Interviewer: A tyrosine on a loop stands out at this site on the target, a bacterial HTH MarR-type domain-containing protein. We start from a 94-residue minibinder.

Target: MSELRTLFDLIGVLARKRYQTADRLFATLGLNHTEARLLTLLNAEANAVSQDVLSQKVYVDRSNVGRALDRLARENYLVKRKDPSDKRANLVLITDKGRTTAQEIRRLGDEMATTFFGDLTEDEAGQIVRMLRQSETKGDPIHDENL

Starting binder: MSKFLKLLKLFTAALKHEFNEDDPDLKPVKKYINKALKILKEGDENGEPESVVAKKVKKALIKVVKEGTKSPSKKADEAAYFAHWILEILFGVN

Predicted starting complex, target first:
């Protein structure tokens, strides 16, 4: 019971601290969480990406994705254009400013992980990861469905 | 119950605990958090296949993300972030 309660409490603490740290870091860039996630996704793509694909990948409501993309476009992180082959489709292309910002988001994320777990050795971190993945691998129906 | 479903239940219960306050802005996210826990409880009681239960819970957690990010409340946005974190860790979402 005490170890199960401790794990329950730690999950809550870690979730809250992760959110607060990320919120602070994105604010230094003038971004909210949705905007930061959209730029990260766009930077991973070599080509223009449809708004529908972005909405599916972030699980954010479509109208909120649209508002975030409009703000990002106004601030020159990306450009929006109509697909010439489908006038109903909006395509999104990251700009150099957007790409530089997405790279900074990644760098700050790596710094956050180091700050959060900097006293853990790589071996200690690896043991924790292995424990979580052993549970995930055996019972994860999403991984099984995709294989 | 598999280790995966035990962890999913633990993470979802922690999500409920963190966002269970009586706040009207949290009502839409609490609806889907409670739905996720109900699916887990009934799935276990009824012997539903693990893959069916997990798929239903995933859909409910996606609704938490959608409802939380729609809200002007920072607390509701935090609930969406936590639900998304569960999706990343346990369902391999990117």
């Amino acid at each position: 019971m005490s170890e199960l309660r401790t794990l329950f409490d730690l999950i809550g603490v870690l979730a809250r601290k992760r959110y607060q740290t990320a919120d602070r870091l994105f604010a230094t860039l003038g971004l909210n969480h949705t905007e930061a996630r959209l730029l990260t996704l766009l930077n991973a793509e070599a080509n223009a990406v449809s708004q529908d694909v972005l909405s599916q990948k972030v699980y954010v409501d479509r109208s909120n994705v649209g508002r975030a993309l409009d703000r990002l476009a106004r601030e020159n992180y990306l450009v929006k254009r109509k697909d010439p082959s489908d006038k109903r489709a909006n395509l999104v292309l990251i700009t150099d400013k957007g790409r530089t910002t997405a790279q900074e988001i990644r760098r700050l994320g790596d710094e956050m992980a180091t700050t959060f777990f900097g006293d853990l050795t790589e071996d200690e971190a690896g043991q924790i990861v292995r424990m979580l993945r052993q549970s995930e691998t055996k019972g994860d129906p999403i991984h099984d469905e995709n294989l | 119950m598999s280790k995966f479903l035990k962890l999913l239940k633990l993470f979802t219960a922690a999500l409920k605990h963190e966002f269970n306050e009586d706040d009207p802005d949290l009502k839409p996210v609490k609806k889907y958090i409670n739905k996720a826990l109900k699916i887990l409880k009934e799935g276990d009681e009824n012997g539903e296949p693990e893959s069916v239960v997990a798929k239903k819970v995933k859909k409910a957690l996606i609704k938490v993300v959608k409802e939380g990010t729609k809200s002007p409340s920072k607390k509701a946005d935090e609930a969406a972030y936590f639900a998304h974190w569960i999706l990343e860790i346990l369902f391999g979402v990117n």

Designer: That is the target's Tyr59, which meets the binder's third and fourth helices. Every structure and outcome here is computed, not measured. Mutated residues belong to the binder, and the partners they touch to the target.

Interviewer: Ala13 grazes Phe8, Lys58 grazes Tyr59 and Ile142, and Ile62 packs against Tyr59. How does Ala13Trp+Lys58Trp+Ile62Met fare against the start?

Designer: It is predicted to fare worse. Trp58 reaches Ile142 and Met62 keeps Tyr59, but the binder's Lys66 and Leu87 lose that ring, perhaps crowded away.

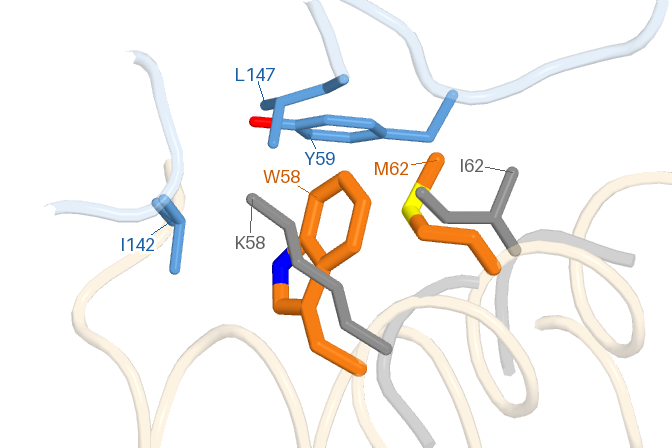
Lys58Trp+Ile62Met near Tyr59, Ile142 and Leu147, with old side chains gray, new ones orange and target residues blue. These views use one predicted model apiece and draw its polar contacts as dashes; the text goes by what most predictions agree on, which may be fewer bonds.

Interviewer: Lys3, Leu7 and Glu50 have no lasting partners. Does Lys3His+Leu7Tyr+Glu50Thr improve binding?

Designer: Yes, predicted binding goes up, making this the current lead. Tyr7 lies against Met131 and Leu132, His3 brushes Gln134, and Thr50 stays free. Added hydrophobic contact may explain it, though no mutation is isolated.

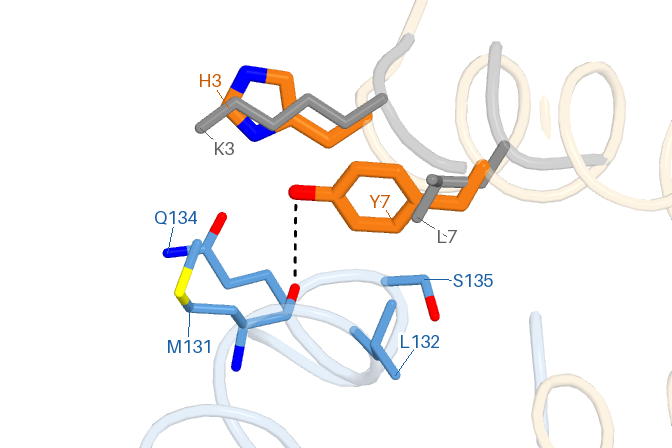
Leu7Tyr+Lys3His near target Met131, Leu132 and Gln134.

Interviewer: Phe11 rests on Ile11, Glu78 on Tyr19, and Phe91 skims Ile142. Does Phe11Tyr+Glu78Asp+Phe91Tyr reduce affinity?

Designer: Yes, sharply, in the prediction. No reliable complex emerges, so contacts cannot explain why.

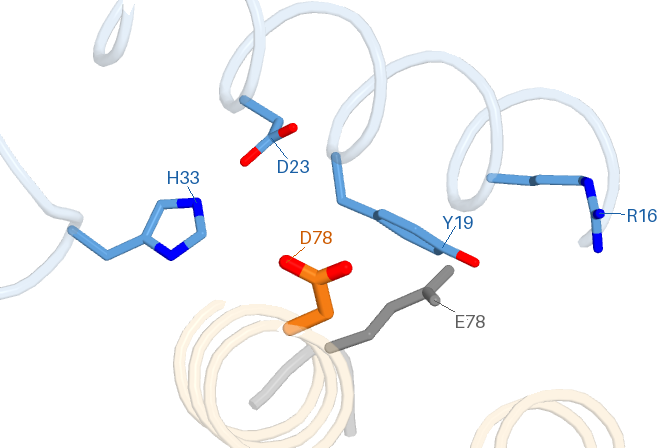
Glu78Asp near target Arg16 and Tyr19.

Interviewer: Lys56 has no steady partner. Does Lys56Arg raise, lower or preserve binding?

Designer: It preserves modelled binding, and the current lead stays. Arg56 keeps the charge and also finds no partner.

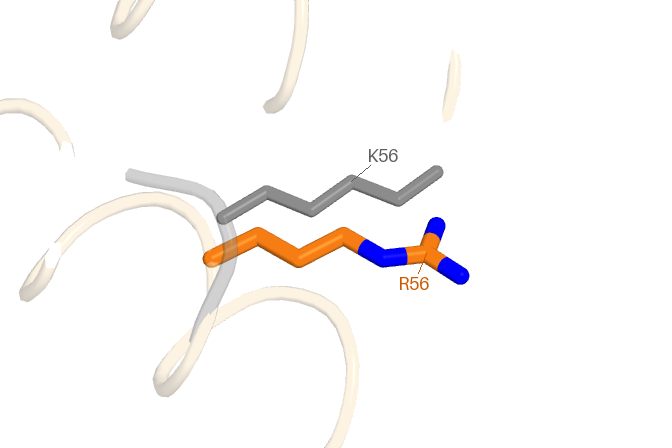
Lys56Arg, with no target residue close enough to draw.

Interviewer: Ala14 sits against Phe8 and Ile11, Lys66 against Tyr59 and Val60, and Val93 against Tyr59. How does Ala14Leu+Lys66Gln+Val93Tyr compare?

Designer: Worse, as computed. The binder shifts: Leu14 adds Gly12, Gln66 trades Tyr59 for Asp61, and Tyr93 moves to Arg133. Its Leu10 loses the target's Leu7 and Ile11, suggesting the added bulk unseats helix 1.

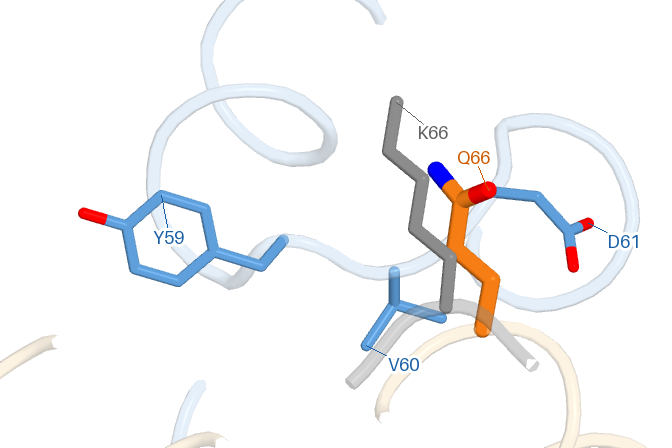
Lys66Gln near target Tyr59, Val60 and Asp61.

Interviewer: Asp77 hydrogen-bonds to Tyr19, and Glu88 forms a salt bridge with Arg18. Does Asp77Glu+Glu88Phe bind better?

Designer: No, it is expected to bind worse. Glu77 keeps its bond but approaches the like-charged Asp23. Phe88 makes a backbone hydrogen bond with Arg133 but cannot form the salt bridge, a plausible cost.

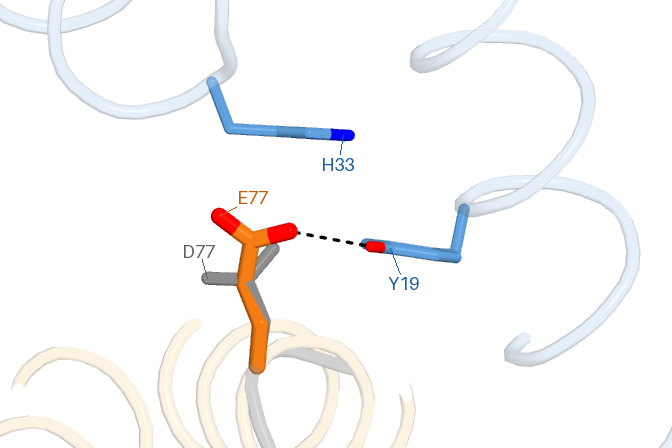
Asp77Glu near target Tyr19 and His33.

Interviewer: Phe19 has no regular contact, Trp85 covers Leu14, Ala15 and Arg18, and Glu88 pairs with Arg18. Does Phe19Asp+Trp85Glu+Glu88Gln weaken binding?

Designer: Yes, greatly, by prediction, leaving no dependable pose. Removing both a large ring and a salt bridge may be responsible.

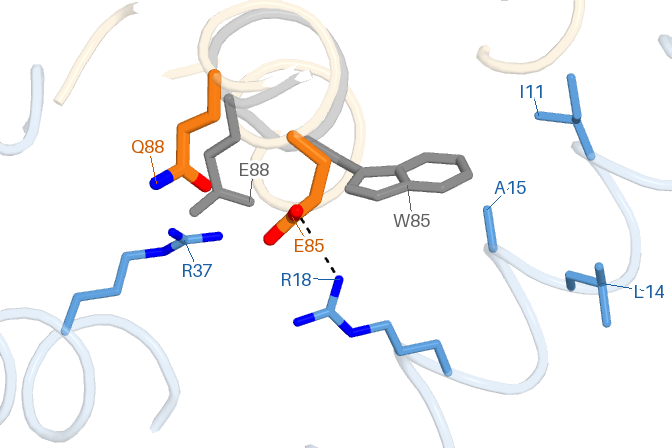
Trp85Glu+Glu88Gln near target Leu14, Ala15, Arg18 and Arg37.

Interviewer: Asp77 bonds to Tyr19, while Leu90 brushes Leu132. Which way does Asp77Glu+Leu90Phe move binding?

Designer: It raises predicted binding greatly and becomes the current lead. Glu77 now also packs against Tyr19 and His33, despite nearby Asp23. Phe90 still only brushes Leu132, but the binder's Phe11 reaches that leucine and its Phe4 bonds backbone to backbone with Gln134. Credit is shared, though the result suggests Glu88Phe was the earlier liability.

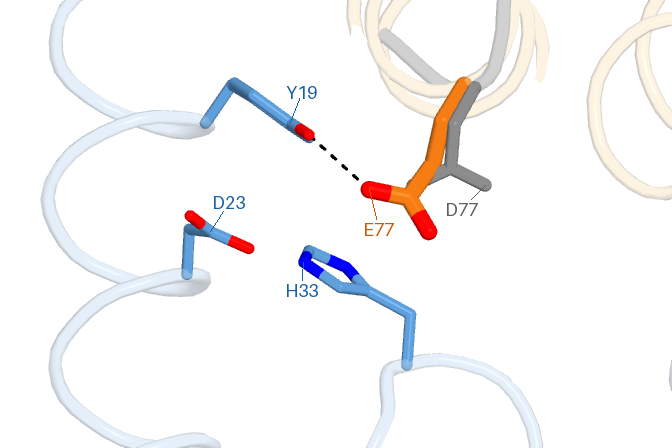
Asp77Glu near target Tyr19, Asp23 and His33.

Interviewer: Ser51 just reaches Pro141. How does Ser51Ala fare?

Designer: About equally in the model, so it is not kept. Ala51 grazes Asp144 instead, and the position seems peripheral.

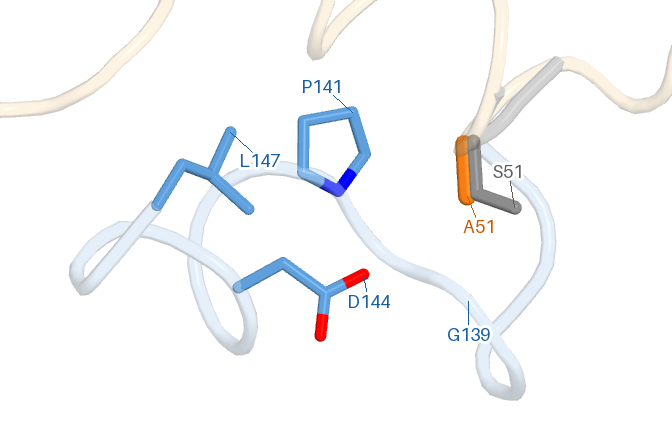
Ser51Ala near target Pro141 and Asp144.

Interviewer: Phe4 lies on Arg133 and Ile142 and bonds to Gln134, Lys74 pairs with Asp23, and Phe90 skims Leu132. Does Phe4Val+Lys74Leu+Phe90Arg help?

Designer: No, computed binding is far worse, with no trustworthy arrangement. Aromatic surface and a charge pair disappear together, so the cause is unresolved.

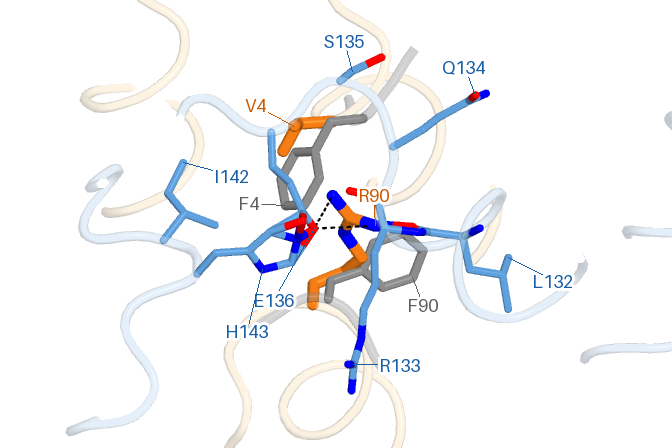
Phe4Val+Phe90Arg near target Leu132, Arg133, Gln134 and Ile142.

Interviewer: Val65 leans on Tyr59. Does Val65Ile reduce affinity?

Designer: No, it raises predicted affinity, and this candidate becomes the current lead. Ile65 keeps Tyr59, and the binder's Thr69 regains a backbone hydrogen bond with Asn64. The extra carbon probably fits the ring more snugly while retaining valine's branching.

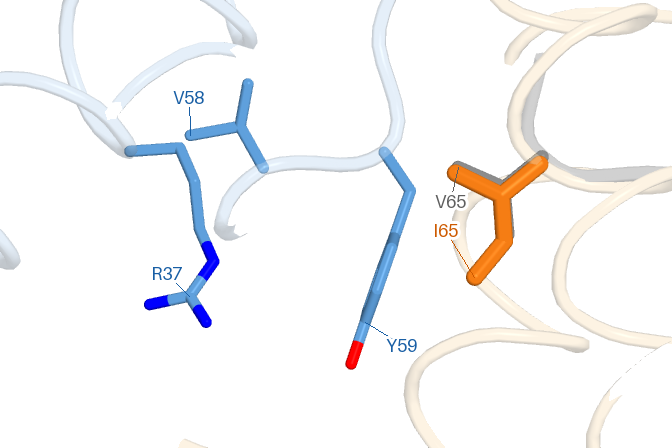
Val65Ile near target Val58 and Tyr59.

Interviewer: Phe11 spans the target's Ile11 and Leu132. Does Phe11Ile raise, lower or preserve binding?

Designer: It lowers modelled binding substantially. The new isoleucine touches only Ile11, apparently too short to bridge both, and the binder's Glu77 loses its packing on Tyr19 and His33.

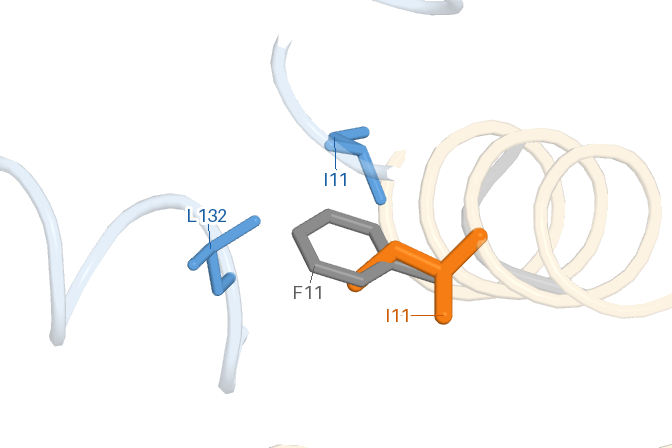
Phe11Ile near target Ile11 and Leu132.

Interviewer: Ala14 meets Phe8 and Ile11, Glu78 meets Tyr19, and His84 touches Tyr59 and bonds to Arg37. How does Ala14Leu+Glu78Tyr+His84Tyr compare?

Designer: It is predicted to fare far worse. Tyr78 and Tyr84 gain hydrogen bonds to the backbones of Arg16 and Val58, but the binder's Leu10 loses Ile11. That also happens in the earlier Ala14Leu candidate, hinting that leucine is too large here.

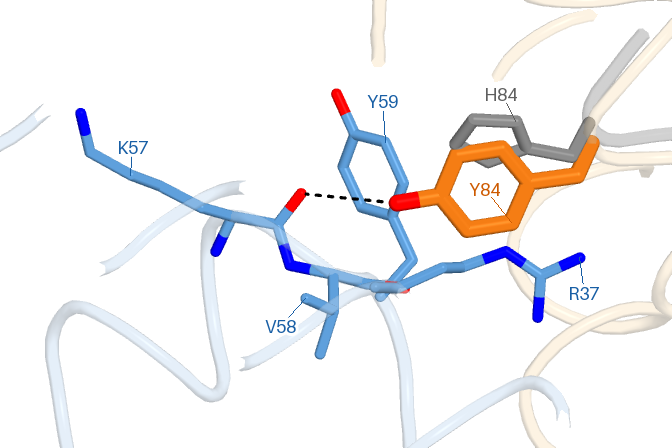
His84Tyr near target Arg37, Val58 and Tyr59.

Interviewer: Trp85 lies across Leu14, Ala15 and Arg18. Does Trp85Asp alone strengthen binding?

Designer: No, expected binding falls steeply. Asp85 forms a salt bridge with Arg18 but abandons Leu14 and Ala15. A charge pair seemingly cannot replace the ring's hydrophobic cover, consistent with the Trp85Glu candidate.

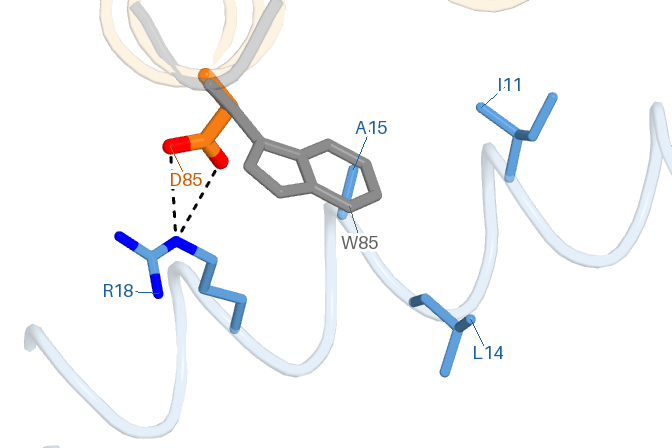
Trp85Asp near target Leu14, Ala15 and Arg18.

Interviewer: Tyr81 nestles among Arg18, Tyr19, Ala22 and His33, and Val93 touches Tyr59. Does Tyr81Arg+Val93Thr cost affinity?

Designer: Yes, heavily, as computed. Arg81 pairs with Asp23 but leaves Arg18 and Ala22, Thr93 loses Tyr59, and the binder's Glu77 releases Tyr19. Lost packing likely outweighs the new salt bridge.

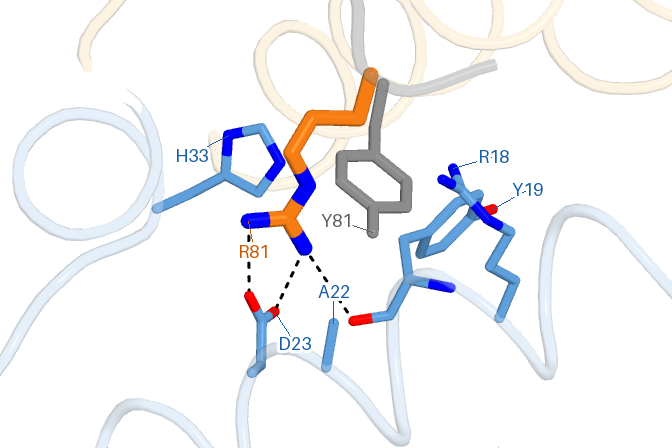
Tyr81Arg near target Arg18, Tyr19, Ala22, Asp23 and His33.

Interviewer: His3 grazes Gln134 and Glu136. What does His3Asn do to binding?

Designer: It preserves it in the prediction, and the current lead stands. Asn3 settles against Gln134, an edge that seems to accept either polar residue.

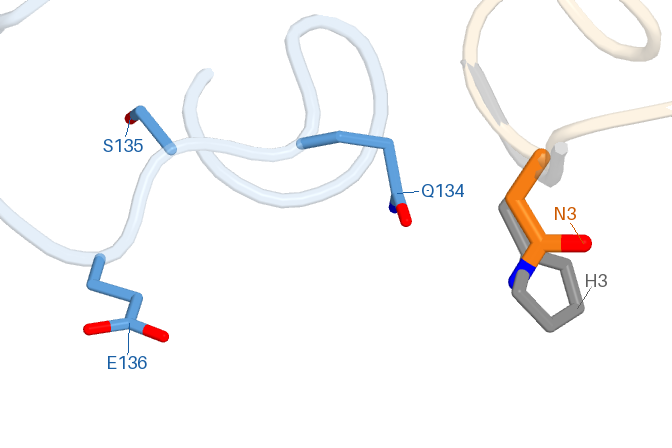
His3Asn near target Gln134 and Glu136.

Interviewer: Ile62 contacts Tyr59, and Lys74 pairs with Asp23. How does Ile62Leu+Lys74Arg fare?

Designer: Worse, in the model. Both contacts survive, but the binder's Lys66 and Leu87 lose Tyr59, as in the Ile62Met candidate. Isoleucine's shape may organize that cluster, though neither substitution appears alone.

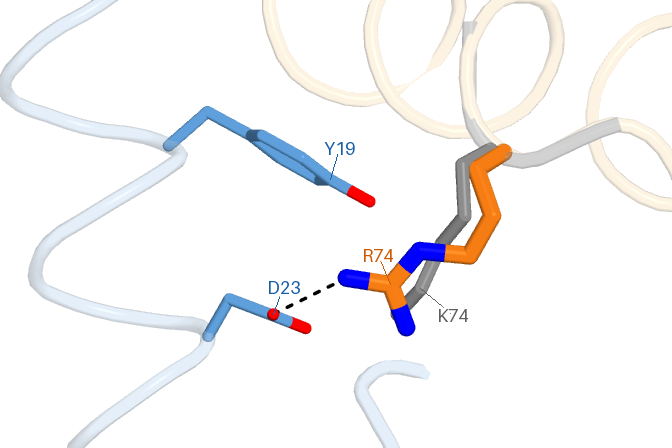
Lys74Arg near target Tyr19 and Asp23.

Interviewer: Which design is best overall?

Designer: The one carrying Lys3His+Leu7Tyr+Glu50Thr+Val65Ile+Asp77Glu+Leu90Phe, predicted to bind far better than the start, with a confidently modelled interface.

Final binder: MSHFLKYLKLFTAALKHEFNEDDPDLKPVKKYINKALKILKEGDENGEPTSVVAKKVKKALIKVIKEGTKSPSKKAEEAAYFAHWILEIFFGVN

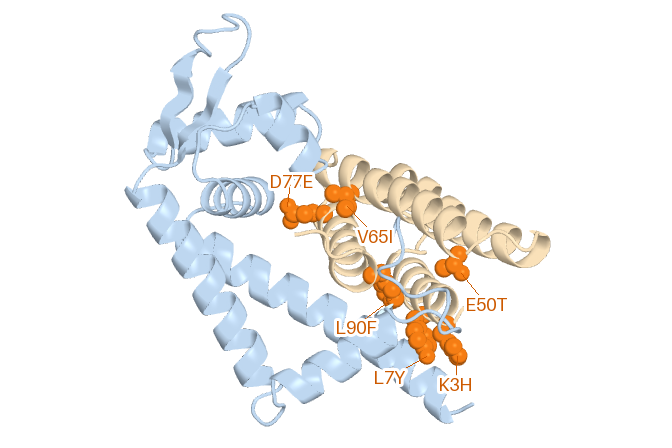
The final complex, with the target pale blue, the binder pale orange and side chains that differ from the start as orange spheres.

Interviewer: What does this target want from a binder?

Designer: The predictions favor broad hydrophobic cover. The clearest evidence supports the binder's Phe11 bridging Ile11 and Leu132, Trp85 over Leu14, Ala15 and Arg18, and Ile65 against Tyr59.

Combined mutations suggest the rest. On the binder, they favor Ile62 and Val93 around the target's Tyr59, a small residue at 14, aromatics at 4, 7 and 90 along the target's Met131 to Gln134, and Tyr81 and Glu77 beside its Tyr19. Charges appear best kept at the binder's Glu88, facing Arg18, and Lys74, facing Asp23. Binder positions 3, 51 and 56 tolerate the modest changes tried.

The predictions disfavor trading a well-packed ring for a salt bridge, adding bulk where the helices already sit close, and disturbing the cluster around the target's Tyr59.